# A nanobody against YoeB, change by change

The target is the putative mRNA interferase YoeB from Methylobacter sp.: MISFEQQGWEDYLFWQQTDKTKIKRINQLIRDIQRDPFDGIGKPEALRHGLTGLWSRRIDDEHRLIYSVNDKKIIIAQCRYHYGD

The starting binder is a nanobody: DVQLVESGGGSVQAGGSLRLSCAASGKTSDIDVMGWFRQAPGKEREGVAAGVVDISFLYYADSVKGRFTVSLDNAENTVYLQMNSLKPEDTALYYCAASLSISADLLPPEGMDYWGQGTQVTVSS

Predicted structure:
């Protein structure tokens, strides 16, 4: 199950309105997270040695998809900039 | 252009189930959002459930959460609404709708570009 935190949804709408190539990449990453949250495309990695409960996948050099996984729920926290920006 | 045709409406006793179908035709690859809406007599049309098709992100009205489920059949360009634990308050004309864009809110009817003709659902006590 996919859900969005407010920042993640605002970022998603930003890309939907401004850059079709970015939104296609983000959608590809989200579908791959649904298939396997911890392995796949975009170099998945646990942030801060897993202390945050957050994962990152690479959109491009500047942007990351930040998400968490709780049981079967995937929560998109951010998909613009690096985490902490 | 997109055309939407609903089916599967009918009458059922409270607690029963129905499954609605919406067959989409035309330029369906341009659809970003699909949703189900309903209108009871004398009331405004309201969103029941909608979703961003490419990622299967689905959002449900609070009144139907846990009872209704949307699913997709990409091979048939068909969207389903499984309605379980039906209540007399669910009695309405149900519409399938589609949008070529994604707005901040998915359930307002004014965000939709195309509408079906509707299928009647009647739930008796």
């Amino acid at each position: 199950m996919i859900s969005f935190e407010q920042q993640g949804w605002e970022d998603y709408l930003f890309w939907q309105q401004t850059d079709k190539t970015k939104i296609k990449r983000i959608n590809q990453l989200i579908r791959d997270i649904q298939r396997d949250p911890f392995d796949g495309i975009g170099k998945p990695e646990a942030l801060r040695h897993g202390l945050t409960g957050l994962w990152s996948r690479r959109i491009d050099d500047e942007h990351r998809l930040i998400y968490s996984v709780n049981d079967k729920k995937i929560i998109i926290a951010q998909c613009r900039y690096h985490y902490g920006d | 252009d997109v055309q939407l045709v609903e089916s599967g409406g009918g009458s059922v006793q409270a607690g029963g189930s129905l499954r609605l179908s919406c067959a989409a035709s035309g330029k369906t690859s341009d659809i970003d959002v699909m949703g189900w809406f309903r209108q009871a007599p004398g009331k405004e049309r309201e969103g029941v459930a909608a979703g961003v098709v490419d990622i299967s992100f689905l959002y449900y009205a609070d009144s139907v959460k846990g009872r209704f489920t949307v699913s997709l059949d990409n091979a048939e360009n068909t969207v389903y609404l499984q309605m379980n634990s039906l209540k007399p308050e669910d009695t309405a004309l149900y519409y399938c709708a589609a949008s070529l864009s994604i707005s901040a809110d998915l359930l307002p009817p004014e965000g939709m570009d195309y509408w079906g003709q509707g299928t009647q659902v009647t739930v008796s006590s």

Numbering runs sequentially along each chain, without an antibody scheme. All structures and outcomes here are computed, and none has been tested experimentally.

The site combines a target strand (I2, S3, F4) with helical residues (W9, Y12, L13, Q16, N27, I30, R31, Q34). From the binder's CDR2, I55 packs against F4, Y12, N27 and I30, F57 covers the strand and W9, and D54 makes a backbone hydrogen bond with R31. In CDR3, I102 rests on W9, L13 and Q16, and the A104 backbone hydrogen-bonds to W9. D32 in CDR1 hydrogen-bonds to Q16.

Each variant is built on and compared with the best design so far, which I call the reference.

## I to V at position 102, S to A at 103, D to N at 105

The binder bearing these three CDR3 changes is predicted to engage the target more tightly than the starting design. V102 keeps target W9 and Q16 but lets go of L13. Position 103 still only grazes W9 and L13, and 105 makes no lasting contact.

Elsewhere, binder D54 trades its backbone hydrogen bond with target R31 for a salt bridge and packs against N27, while D32 loses its bond to Q16. That rearrangement may help, but no single change can take the credit. This becomes the reference.

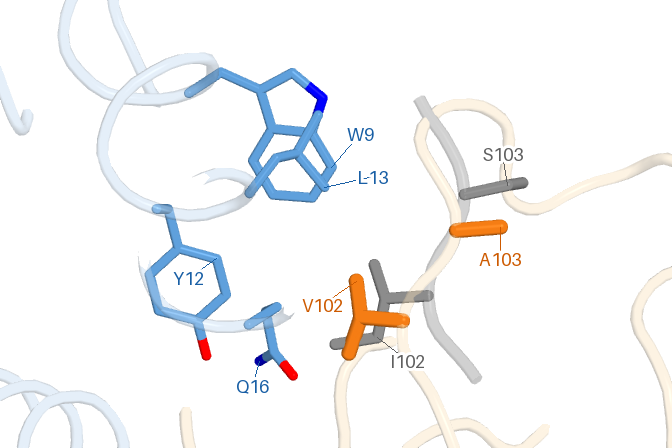
I to V at 102 and S to A at 103 beside target W9, Y12, L13 and Q16, with old side chains gray, new ones orange and target residues blue. Here and below, any dashes link polar atoms that lie close in one sampled model; the text follows the consensus of the predictions, so the two can differ.

## D to T at position 54

My reading of the prediction is that D to T at 54 weakens binding greatly. The aspartate hydrogen-bonds to target N27 and pairs with R31; with threonine, no reliable complex emerges. I infer that a neutral, branched side chain poorly replaces a carboxylate beside that amide and arginine.

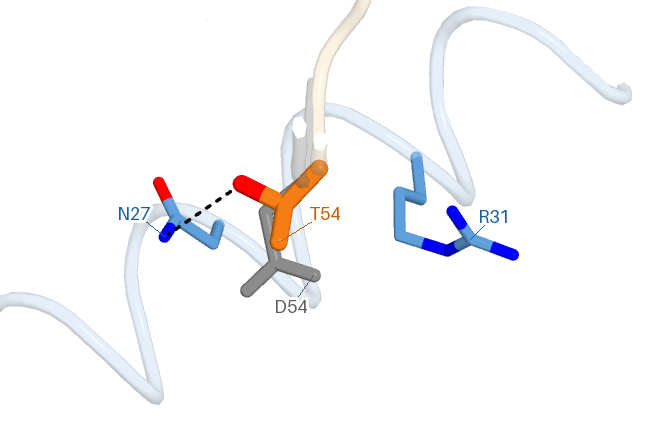
D to T at 54 beside target N27 and R31.

## F to S at position 57

Introducing F to S at 57 is expected to lower binding sharply. The ring spans target I2, S3, F4 and W9, and without it the binder finds no convincing placement. Serine is probably too small and polar to cover this largely hydrophobic patch.

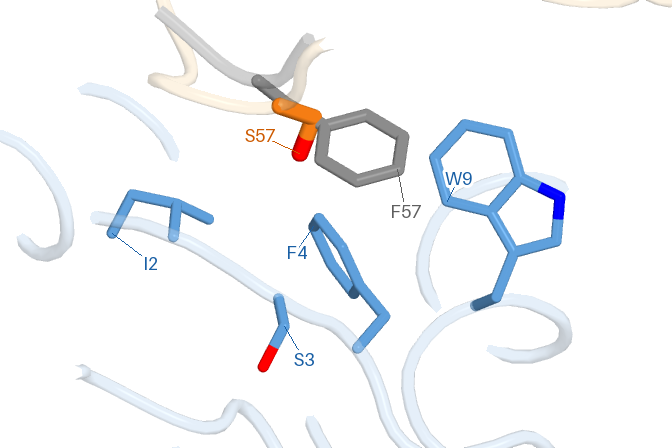
F to S at 57, overlaid on the reference pose, with target I2, S3, F4 and W9.

## V to K at position 52, S to N at 56, F to Y at 57

These CDR2 changes probably make a far worse binder, as modelled, with no dependable pose. In the reference, V52 brushes target W9 and Y12, and S56 brushes Q34. A charge beside those aromatics could be costly, as could a hydroxyl on the closely packed ring at 57, but the effects cannot be separated.

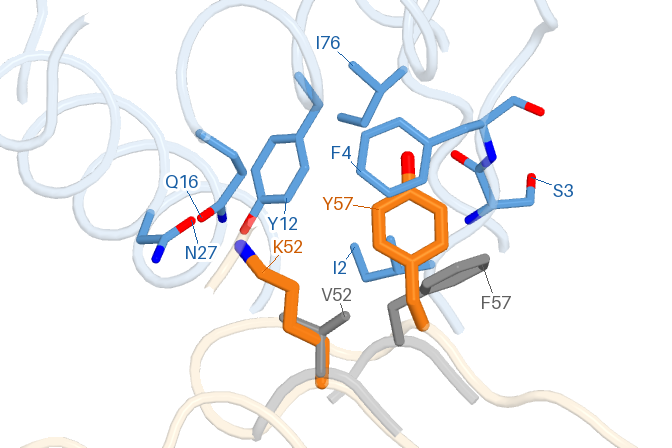
F to Y at 57 and V to K at 52, overlaid on the reference pose, near target F4, Y12, Q16 and N27.

## D to S at position 32, I to F at 55

In this variant, the predicted association is much weaker than in the reference, and the pose is uncertain. Binder D32 hardly reaches target Q16, whereas I55 nestles among F4, Y12, N27 and I30, its backbone bonded to Q34. I suspect the ring is too bulky there, though the serine may contribute.

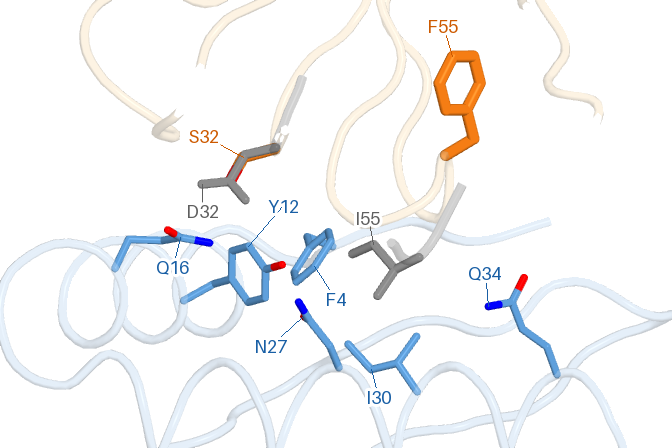
I to F at 55 and D to S at 32, overlaid on the reference pose, near target F4, Y12, Q16 and I30.

## V to I at position 102

The computed effect of V to I at 102 is about neutral. Isoleucine packs on target W9 and Q16 just as valine does. Binder D32 regains its hydrogen bond to Q16, while D54 loses its contacts with N27 and R31, so those particular contacts seem exchangeable. The reference keeps valine.

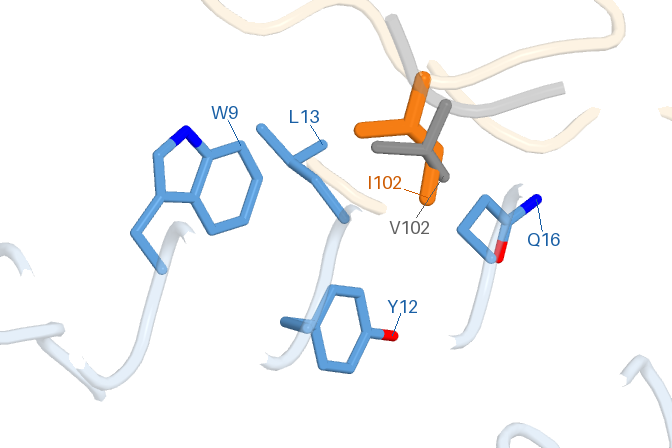
V to I at 102 beside target W9, Y12, L13 and Q16.

## I to L at position 55

The binder bearing I to L at 55 is predicted to engage the target far less tightly than the reference, and cannot be placed with confidence. Leucine matches isoleucine in size and hydrophobicity but branches one carbon further out. That suggests the surface formed by target F4, Y12, N27 and I30 selects for shape.

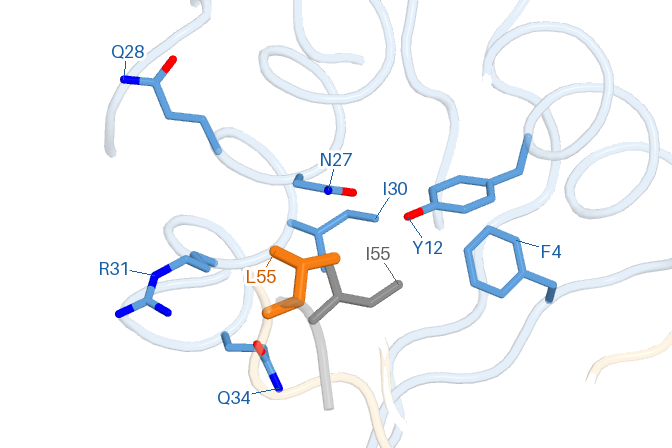
I to L at 55 among target F4, Y12, N27, I30 and Q34.

## D to P at position 54, F to Y at 57, A to L at 103

My guess from the model is that these changes weaken binding severely; no credible pose remains. Proline removes the carboxylate facing target N27 and R31 and constrains CDR2. Tyrosine adds a hydroxyl by the strand, and leucine adds bulk at the fringe near W9 and L13. Any of them could contribute.

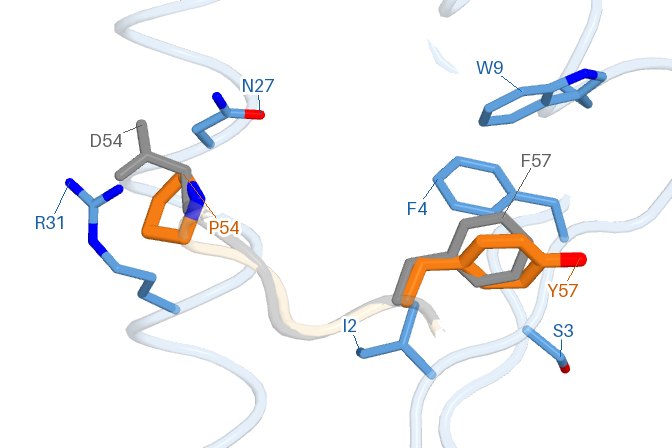
F to Y at 57 and D to P at 54, overlaid on the reference pose, near target F4, W9, N27 and R31.

## I to H at position 55

Introducing I to H at 55 is expected to lower binding drastically. The snug fit against target F4, Y12 and I30 gives way to an unresolved pose. A flat, polar ring presumably cannot reproduce a shape that even leucine misses.

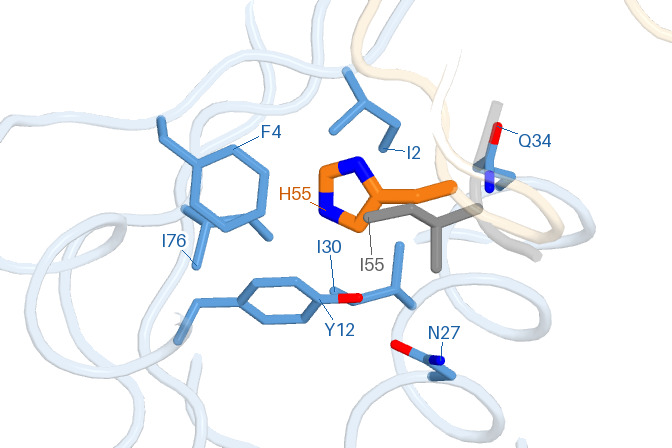
I to H at 55, overlaid on the reference pose, with target F4, Y12, N27 and I30.

## V to F at position 102

V to F at 102 probably gives a worse binder, according to the prediction, though a pose survives. The ring adds target Y12 and L13 to valine's W9 and Q16, while binder D54 loses its salt bridge with R31. Isoleucine at 102 loses that bridge without penalty, so crowding by the ring seems a likelier cause. Touching more of the target need not mean fitting it better.

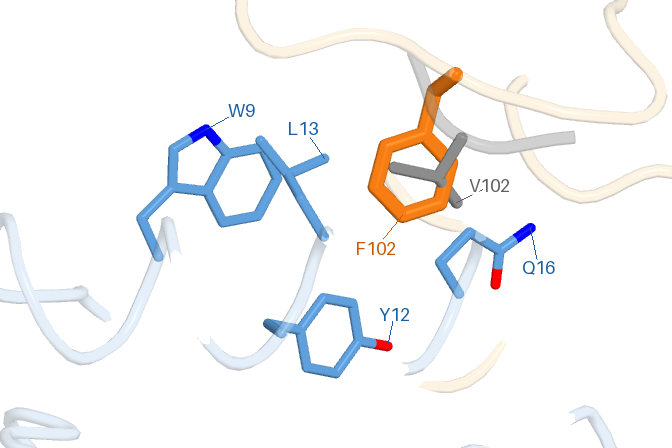
V to F at 102 beside target W9, Y12, L13 and Q16.

## I to R at position 55, F to Y at 57, A to L at 104

Here the modelled association is far weaker than in the reference, with no trustworthy arrangement. Arginine brings a long, charged chain to target F4, Y12 and I30, a plausible culprit given how sensitive 55 is. But the ring at 57 also changes, as does the residue whose backbone bonds to W9.

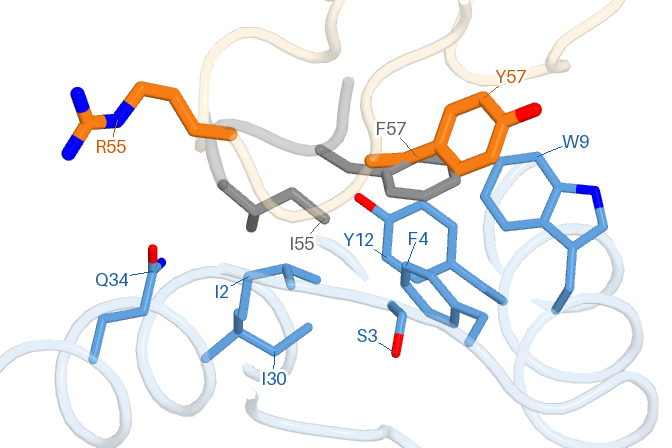
F to Y at 57 and I to R at 55, overlaid on the reference pose, near target F4, W9, Y12 and I30.

## D to E at position 54

The computed effect of D to E at 54 is favorable for binding. Glutamate keeps the hydrogen bond and packing with target N27, although the R31 salt bridge is not evident in this model. The longer arm may place the carboxylate more comfortably, but the contacts alone do not explain the gain. E54 enters the reference.

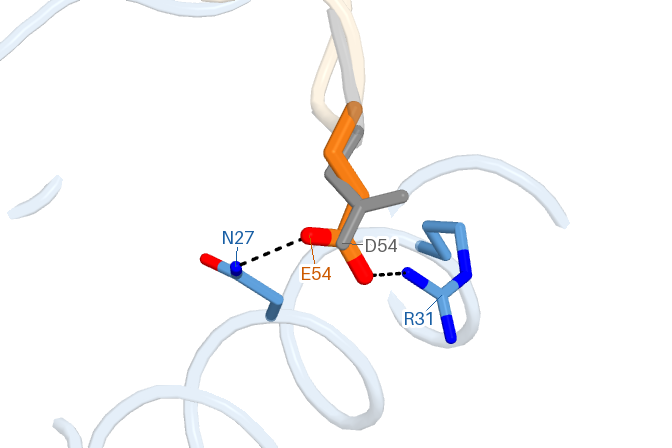
D to E at 54 beside target N27 and R31.

## V to I at position 53, E to S at 54, A to S at 103

The binder bearing these changes is predicted to engage the target much less tightly than the reference, without a well-defined pose. Binder V53 makes no sustained contact and A103 is peripheral, so I suspect the loss of the acid facing target N27. That fits the threonine result, though serine is not tested alone.

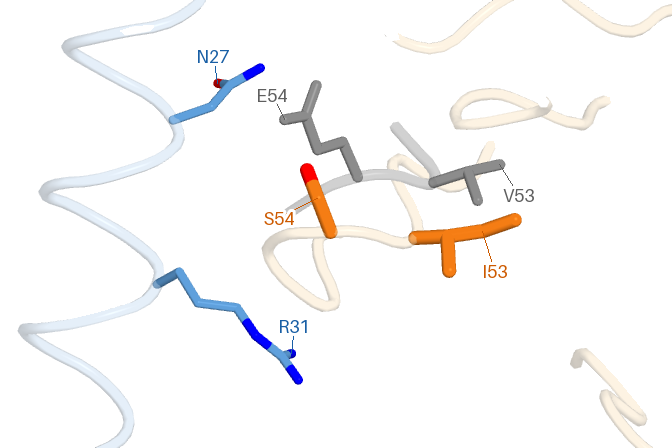
E to S at 54 and V to I at 53, with target N27 and R31.

## D to L at position 32, A to R at 103

My reading of the model is that this pair strengthens binding. As before, binder 32 only skims target Q16, and 103 only skims W9 and L13. The contacts offer no explanation; loop conformation or the more positive net charge might matter. Both changes are carried forward.

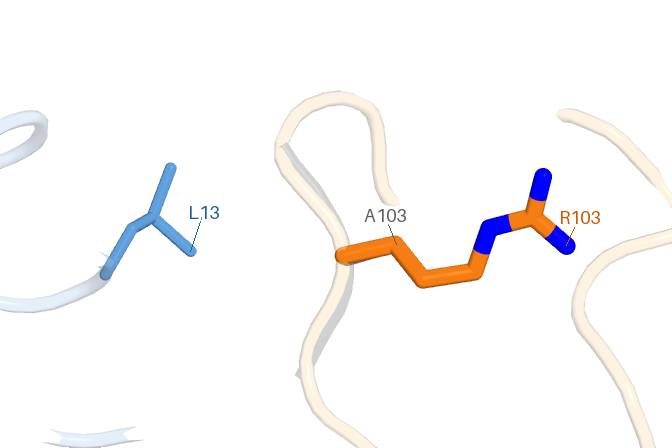
A to R at 103 beside target L13.

## V to Y at position 52, F to R at 57, V to S at 102

Introducing these changes is expected to lower binding steeply, and the pose becomes unreliable. All three original side chains pack on target W9 in the current reference. Making one bulky, one charged and one small and polar probably dismantles the hydrophobic surround of that tryptophan.

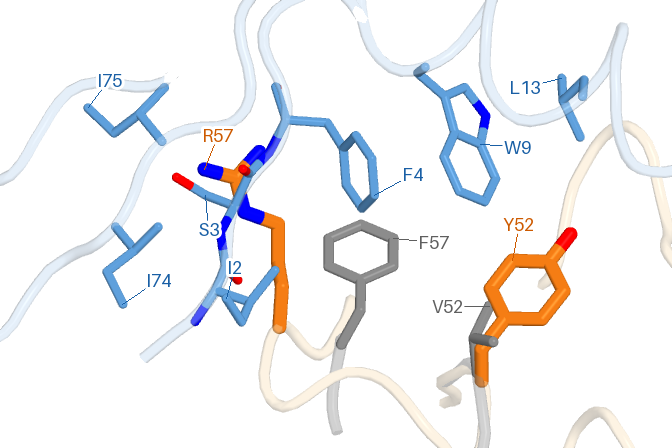
F to R at 57 and V to Y at 52, overlaid on the reference pose, near target I2, F4, W9 and L13.

## S to N at position 56

S to N at 56 is probably a neutral change for predicted binding. Either side chain only brushes target I2 and Q34, and the reference keeps serine. This tolerance suggests that the earlier loss with N56 came from its companions at 52 and 57.

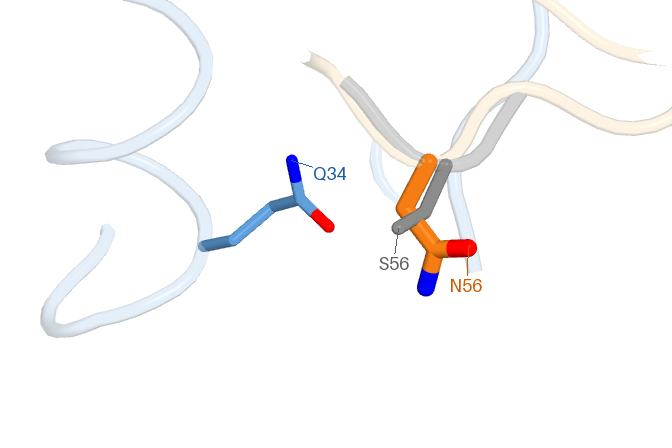
S to N at 56 beside target Q34.

## L to S at position 32, F to M at 57, V to H at 102

In this variant, the computed association is far weaker than in the reference, with no firm pose. Methionine is hydrophobic but lacks the flat face F57 presents to the target strand and W9. Histidine puts a polar ring beside W9 and Q16, and serine replaces a marginal leucine. Their shares of the loss are unknown.

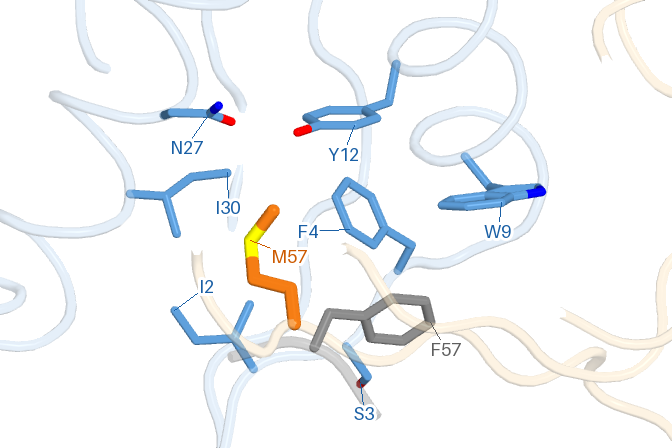
F to M at 57 near target I2, S3, F4 and W9.

## V to I at position 102, R to S at 103

The predicted effect of this pair is roughly neutral. I102 adds target L13 to W9 and Q16, S103 remains at the edge, and binder E54 stops packing against R31. Restoring both starting residues costs little, so neither V102 nor R103 looks essential. The reference stays.

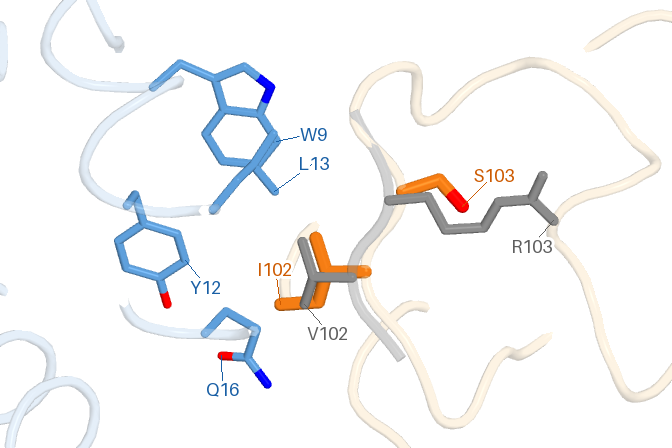
V to I at 102 and R to S at 103 beside target W9, Y12, L13 and Q16.

## The resulting design

The best design overall carries L32, E54, V102, R103 and N105: DVQLVESGGGSVQAGGSLRLSCAASGKTSDILVMGWFRQAPGKEREGVAAGVVEISFLYYADSVKGRFTVSLDNAENTVYLQMNSLKPEDTALYYCAASLSVRANLLPPEGMDYWGQGTQVTVSS

It is predicted to bind far better than the start, with a confidently modelled interface. In this complex, binder E54 hydrogen-bonds to target N27 and forms a salt bridge with R31, while V52, F57, V102 and L106 all pack against W9.

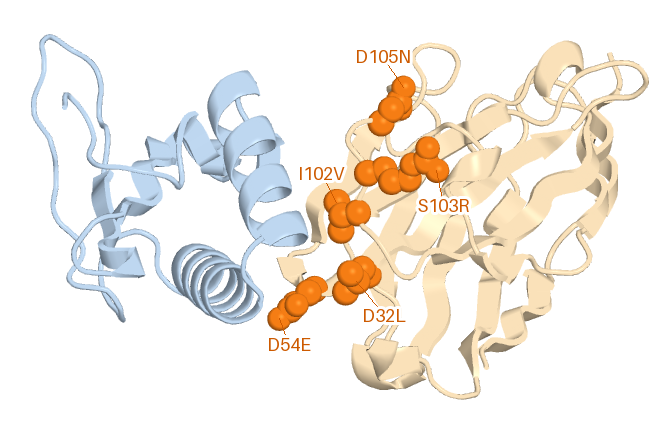
The whole final complex, target pale blue and binder pale orange, with side chains that differ from the start as orange spheres.

## What this target wants

The predictions favor a precisely fitted CDR2: isoleucine at 55 against target F4, Y12, N27 and I30, phenylalanine at 57 across the strand and W9, and an acid at 54, preferably glutamate, facing N27 and R31. In CDR3, they favor valine or isoleucine at 102 against W9 and Q16, with the A104 backbone bonded to W9. Binder positions 56 and 103 allow some variety, and L32 with R103 helps as a pair.

They argue against threonine at 54, serine at 57, phenylalanine at 102, and histidine or even leucine at 55. Every variant that alters 55 or 57 fares much worse, although tyrosine, methionine and arginine at 57 appear only alongside other changes.